Side-chain replacements in a minibinder against a Frankiaceae DUF3515 domain-containing protein

The surface covered by the binder on its target, a DUF3515 domain-containing protein from Frankiaceae, comprised an exposed strand, the loops flanking it and part of a nearby helix. All structures and outcomes described here were computed, and none was measured.

Target sequence: MAIIGAPAPAGADRASCEALTAALPDSLGDGLDRREVEPPAPTTAAFGSDPVVLTCGASGVAATYRPDSTLSEVDQVAWFTEDVGSQVRYSTPTRTPQVVLTLPADRQAFEVLVALAPAVRAHTRSTTA

Starting binder sequence (86 residues): NHLNIREFFKEVFGEEAPKYKLMIRSPKNEKHLPISQLSKPVKVFVKGADLKIMEKLKKEIEKEGFDVKIFKENGGLAVEFIPRPQ

Predicted starting complex, target first:
Amino acid sequence: MAIIGAPAPAGADRASCEALTAALPDSLGDGLDRREVEPPAPTTAAFGSDPVVLTCGASGVAATYRPDSTLSEVDQVAWFTEDVGSQVRYSTPTRTPQVVLTLPADRQAFEVLVALAPAVRAHTRSTTA
Amino acid sequence: NHLNIREFFKEVFGEEAPKYKLMIRSPKNEKHLPISQLSKPVKVFVKGADLKIMEKLKKEIEKEGFDVKIFKENGGLAVEFIPRPQ
């Protein structure tokens, strides 16, 4: 799968993101088997044919994020949600390195977020305590 | 009641609490407040729960002075509790 604009974090953030993507499961559920990313990007993972895409190390929080924004928390990982056309974007504005996840709007995200939570908790840290 | 949302749900679920997965949708700071101090609507999705445990949860939240709705969403059951204005 071709990925454009993968983050290229440096130093400790790069190491954390590489460890995060290596810790991801081979599947996020039905129809979400992990697939190859081109060019190889150790900070990016893709799953399924109508893909779920995870990137690690994005440098800024979403422009619409505010300190009082609603967050969806699953297994101590809090996600900011944005509708982007036929997709939904989930991001972790309160963790470093930041994780961004995109998935089709008609897919139920809860199981995906459950499957991702161990790797995200292990390889990112909360910035707000 | 001094428990926050997660602590309150864990107490209602008892020893079965590890069987359930929660998605708590709320403003960032609201989830840290004691349940008695909530001022914004909170929605909690509960994976793995049946209607019986969700009805028990509803009753316990109503005892805290909230209006509560149960509904299906995200392939599971959810409760939304709406603080009454005071």
């Amino acid at each position: 799968m071709a990925i454009i604009g993968a983050p290229a974090p440096a130093g400790a953030d790069r190491a954390s993101c590489e460890a995060l993507t290596a810790a991801l499961p081979d599947s996020l559920g039905d129809g979400l088997d992990r697939r190859e990313v081109e060019p190889p990007a150790p900070t990016t993972a893709a799953f399924g044919s109508d893909p779920v895409v995870l990137t690690c190390g994005a440098s800024g929080v979403a422009a619409t994020y505010r300190p009082d924004s609603t967050l969806s928390e699953v297994d101590q990982v809090a996600w900011f949600t944005e509708d982007v056309g036929s997709q939904v974007r989930y991001s972790t504005p309160t963790r470093t390195p930041q994780v961004v996840l995109t998935l089709p709007a008609d897919r139920q995200a809860f199981e995906v977020l459950v499957a991702l939570a161990p790797a995200v908790r292990a390889h990112t840290r909360s910035t707000t305590a | 009641n001094h428990l926050n949302i997660r602590e309150f749900f864990k107490e209602v679920f008892g020893e079965e609490a590890p069987k359930y997965k929660l998605m708590i949708r709320s403003p960032k700071n609201e989830k840290h407040l004691p349940i008695s101090q909530l001022s914004k609507p909170v929605k909690v999705f509960v994976k793995g729960a049946d209607l019986k445990i969700m009805e028990k949860l509803k009753k316990e939240i109503e005892k805290e002075g909230f209006d509560v709705k149960i509904f299906k969403e995200n392939g599971g059951l959810a409760v939304e509790f709406i603080p009454r204005p005071q």

In the starting model, the binder's first strand paired with the target strand through backbone hydrogen bonds, from binder I24 to target E73 and from binder S26 to target L71. Each variant was made from the current lead, initially this design, and compared with it.

G76I replaced a glycine in the binder's fourth strand that had no steady contact with the target. The prediction was that this replacement would improve binding. The isoleucine lay against F110 on the target helix, probably covering aromatic surface that glycine could not. Elsewhere, binder K28 gained contact with target T94, and binder G75 lost a backbone hydrogen bond to target Q108. The variant became the current lead.

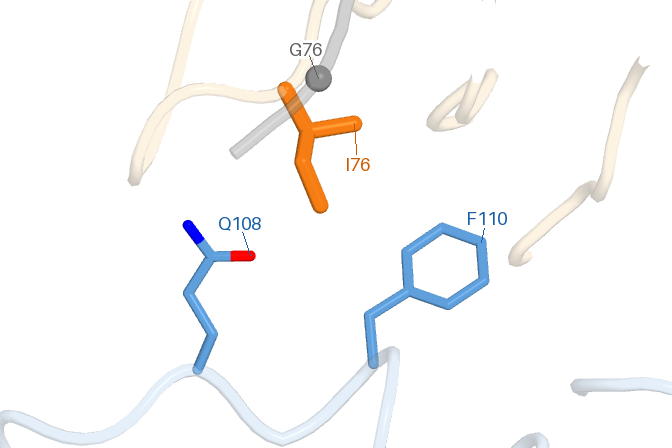
G76I beside target Q108 and F110, with the old residue in gray, the new one in orange and target residues in blue. In every panel, a dashed line is a polar contact in that particular model; the text goes by what most predictions agree on, which may be fewer bonds.

S26W changed the first-strand serine whose backbone bonded to target L71. Applied to the current lead, it was predicted to strongly disfavor binding and was set aside. Tryptophan kept that bond and added one to target E73. However, binder R25 lost its hydrogen bond to target S72, and binder K28 exchanged its contact with target L71 and backbone bond to S69 for contact with D68. The rigid ring may have displaced this end of the pairing.

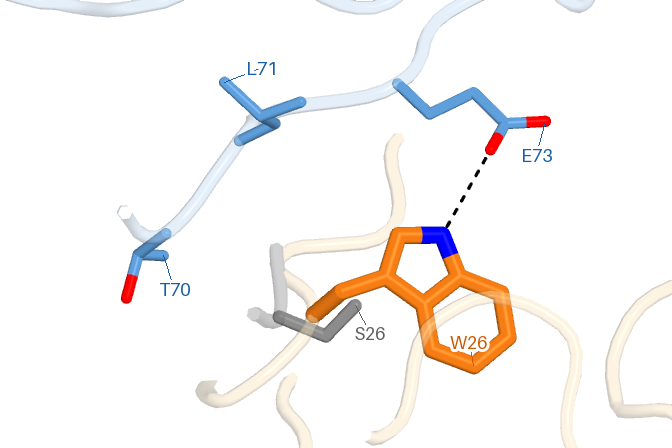
S26W with target T70, L71 and E73.

M23A shortened a first-strand methionine that rested against target S72, V74 and F110. According to the prediction, the variant bound far worse than the current lead. Alanine reached only F110, probably leaving a gap between the target's strand and helix.

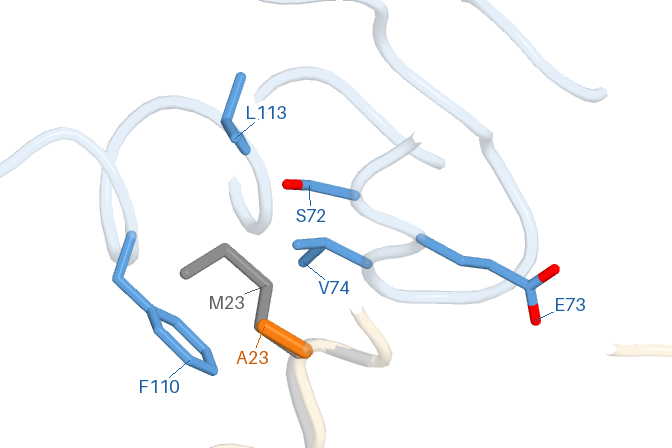
M23A among target S72, V74, F110 and L113.

L22Y altered the adjacent binder leucine, which only grazed target E73, V74, D75 and F110. The model indicated that binding would be compromised, so leucine stayed. Tyrosine was just as marginal to the interface, and the contacts did not explain the loss.

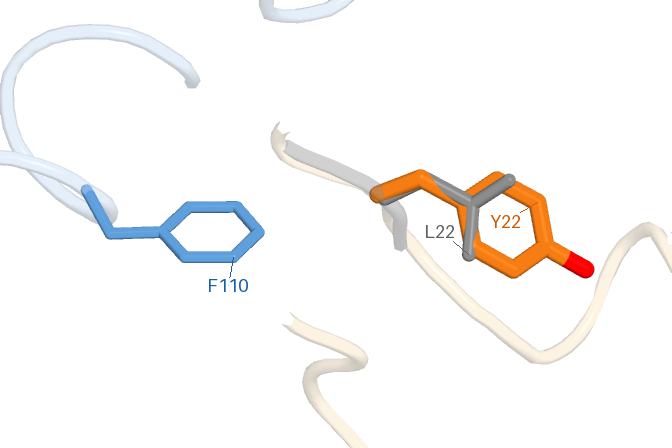
L22Y with target F110.

I76T exchanged the binder isoleucine lying against target F110 for threonine. The replacement was computed to be roughly neutral for binding, and isoleucine was retained. Threonine still touched F110, suggesting that a smaller branched side chain could supply the contact that glycine lacked.

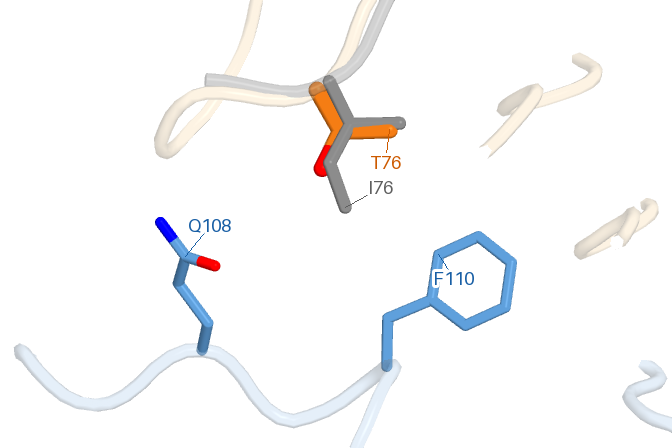
I76T beside target Q108 and F110.

P27S replaced a proline at the end of the binder's first strand that lightly brushed target D68, S69 and T70. The variant was predicted to bind much like the current lead and was not adopted. Serine settled against D68 and binder R6 met target Q76, while binder K28 lost its backbone bond to target S69 and its contact with L71. These changes may have offset one another.

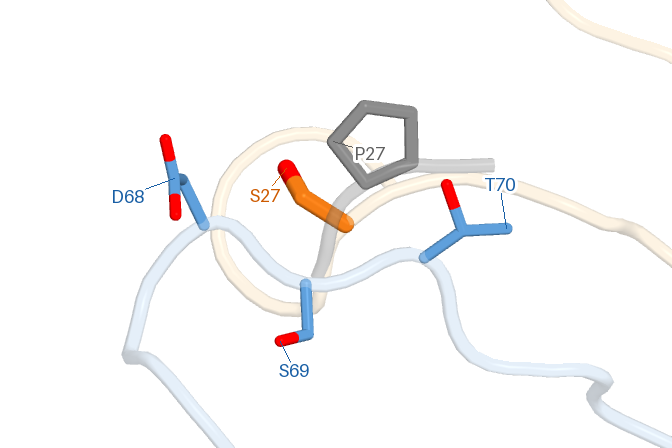
P27S alongside target D68, S69 and T70.

M23G removed the binder side chain that spanned target S72, V74 and F110. With this replacement, binding was expected to be severely compromised. Glycine scarcely reached the target, and contacts of binder F45 with target F110 and binder K31 with target E73 were lost. The likely cause was again unfilled space, perhaps compounded by glycine's tendency to loosen a strand.

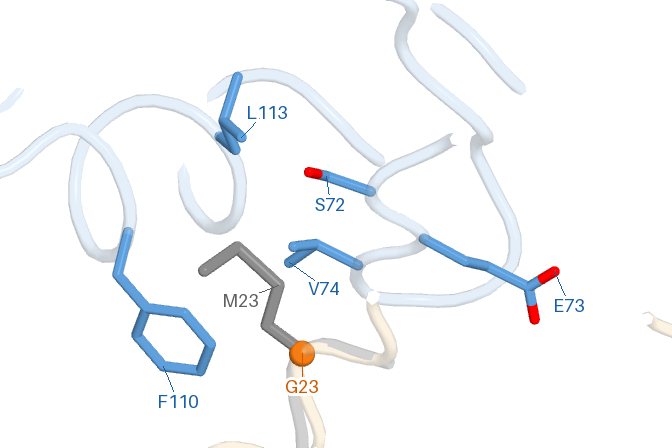
M23G among target S72, V74, F110 and L113.

K47L changed a lysine in the binder's second strand that touched target F110 and formed a salt bridge with E111. It had essentially no effect on predicted binding and was not kept. Leucine touched both residues without the salt bridge, and binder K28 lost contact with target T94. Nonpolar contact apparently served about as well as the charge pair.

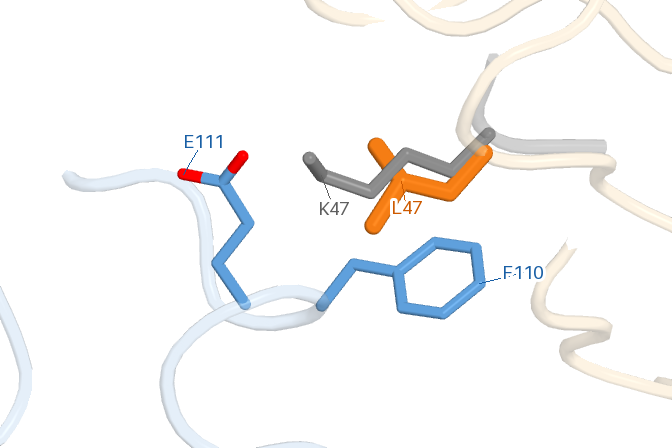
K47L beside target F110 and E111.

R6M replaced an arginine in the binder's first helix that formed a salt bridge with target E73. In the prediction, the variant bound about as well as the current lead, which stayed in place. Methionine made no lasting target contact, implying that the bridge contributed little, as is common for charge pairs exposed to water.

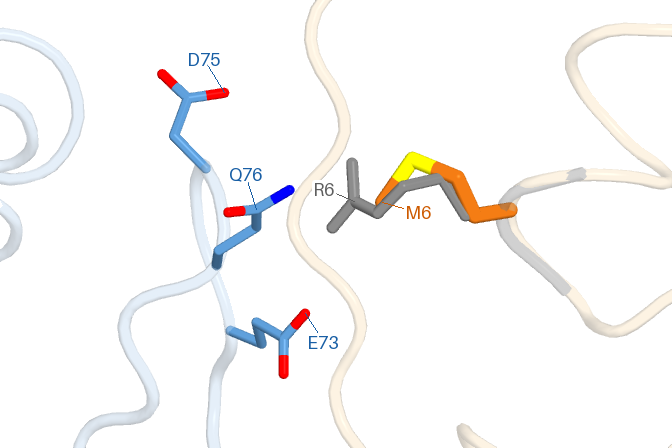
R6M with target E73, D75 and Q76.

M23R put arginine in place of the binder methionine contacting target S72, V74 and F110. The calculation indicated that binding would be greatly impaired. The variant could not be placed reliably on the target, so its contacts were unknown. Arginine had ample length, but its charge was probably ill suited to this largely nonpolar site.

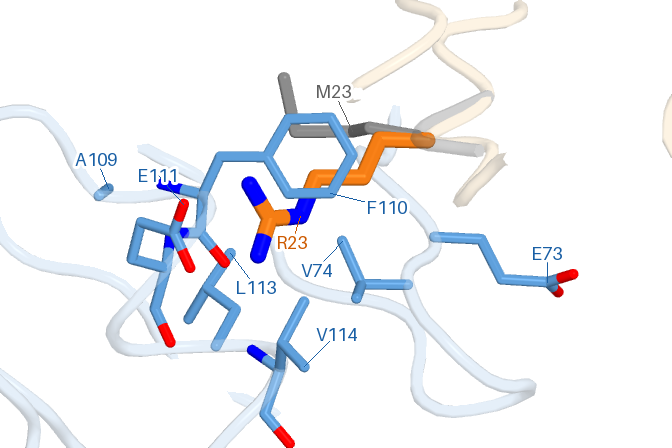
M23R laid onto the earlier design's pose, with target V74, F110, L113 and V114.

S26A removed the hydroxyl from the binder serine paired with target L71. Applied to the current lead, it favored predicted binding and was carried forward alongside G76I. The backbone bond remained, no contact was gained, and binder K31 no longer lay closely against target E73. The contacts therefore did not explain the improvement, although a methyl group may have suited the site better than a polar hydroxyl.

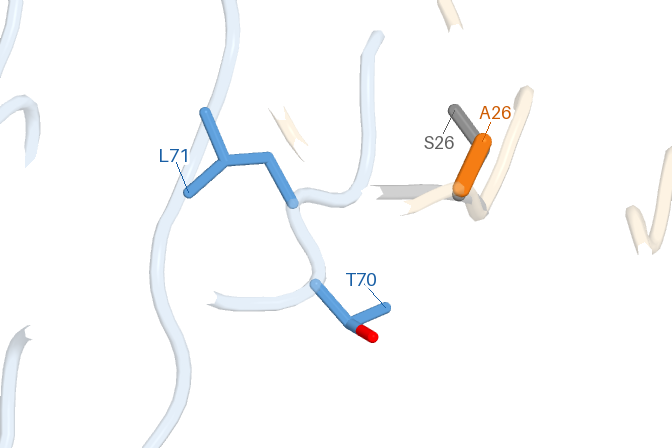
S26A beside target T70 and L71.

K28A shortened a binder loop lysine that touched target P67, L71 and T94 and made a backbone bond to S69. The variant was predicted to bind better than the current lead and took its place. Alanine kept that bond and nestled against target Y65 and L71, while binder N29 gained a backbone hydrogen bond and close contact with target P67. Binder R6 traded its salt bridge with target E73 for contact with Q76, and binder I76 lost contact with target Q108. The small side chain probably let the loop approach and extend the backbone pairing.

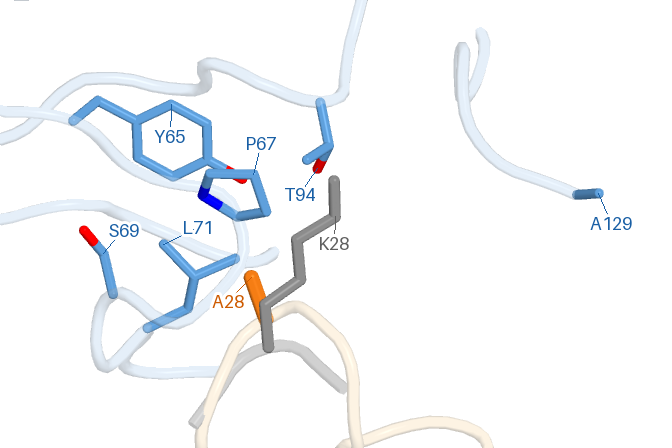
K28A among target Y65, P67, S69, L71 and T94.

A26M lengthened the binder alanine paired with target L71. The model suggested that binding would be largely untouched, and alanine was retained. The backbone bond persisted, and binder R6 regained its salt bridge with target E73. Size alone thus seemed not to explain the tryptophan result, since a long but flexible side chain was accommodated.

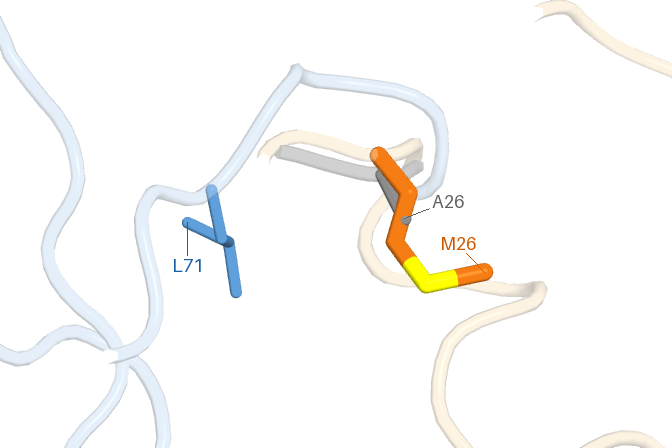
A26M beside target L71.

K21R changed a lysine in the binder's first strand that formed a salt bridge with target D75 and touched F110. The replacement was neutral for computed binding and was not adopted. Arginine preserved both interactions and also reached target V114, which apparently added little.

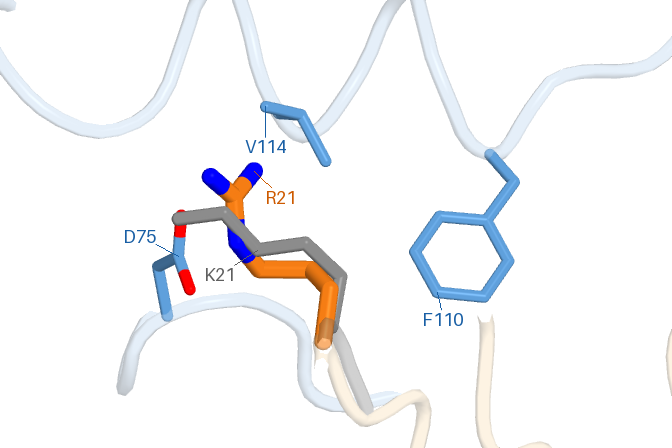
K21R with target D75, F110 and V114.

A28W replaced the binder loop alanine that lay against target Y65 and L71 and bonded to the S69 backbone. According to the prediction, the variant bound worse than the current lead. Tryptophan kept the S69 bond and touched target L71, A78 and T94, but no longer Y65, and binder K31 lost contact with L71. As with lysine, a large side chain may have hindered the loop's close fit.

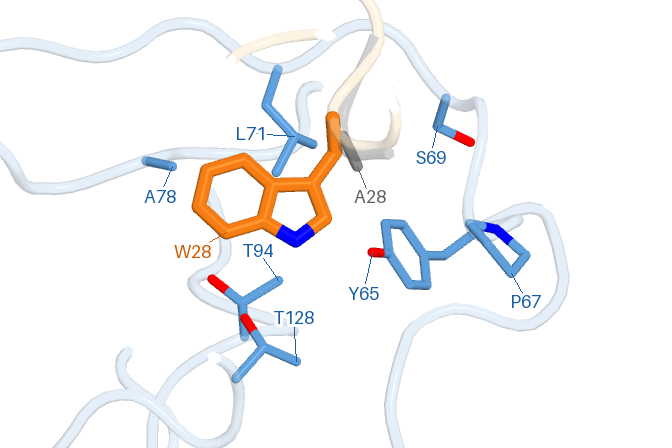
A28W among target Y65, S69, L71, A78 and T94.

R6L replaced the binder arginine that now rested against target Q76. Binding was predicted to stay about the same, and arginine was kept. Leucine only skimmed Q76, consistent with a peripheral role for this position.

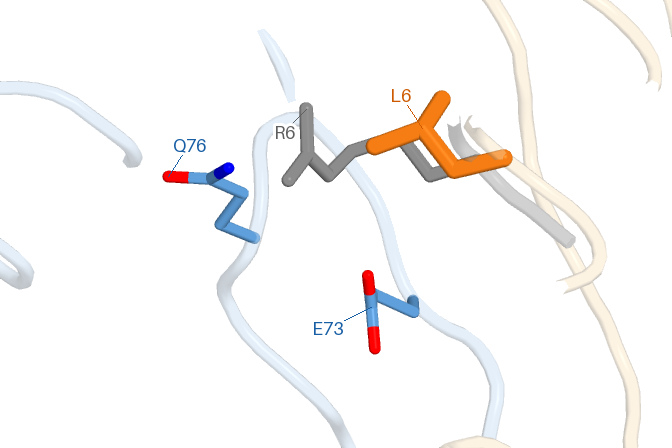
R6L with target E73 and Q76.

The best design overall was S26A+K28A+G76I. Its interface was modelled with confidence, and it was predicted to bind far better than the starting design.

Final binder sequence: NHLNIREFFKEVFGEEAPKYKLMIRAPANEKHLPISQLSKPVKVFVKGADLKIMEKLKKEIEKEGFDVKIFKENGILAVEFIPRPQ

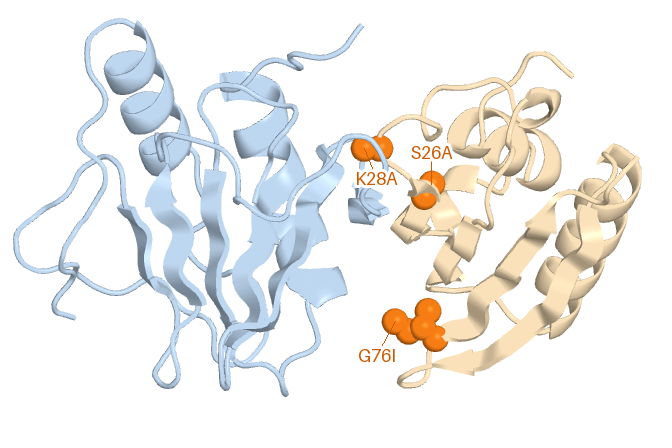
The final complex, with the target in pale blue, the binder in pale orange and the side chains that differ from the start as orange spheres.

Taken together, the predictions favored a binder that paired its backbone with target E73, L71, S69 and P67, through binder positions 24, 26, 28 and 29, and covered the nonpolar surface around target F110. Binder position 23 called for methionine's long, uncharged side chain, whereas alanine, glycine and arginine all carried large predicted penalties. Position 76 favored a side chain able to reach target F110, with isoleucine and threonine serving similarly. Alanine or methionine suited position 26, and the small alanine suited position 28. Tryptophan at either site and tyrosine at position 22 were best avoided. Lysine and arginine served alike at binder position 21, opposite target D75, while the salt bridges from binder positions 6 and 47 could each be given up with little predicted cost.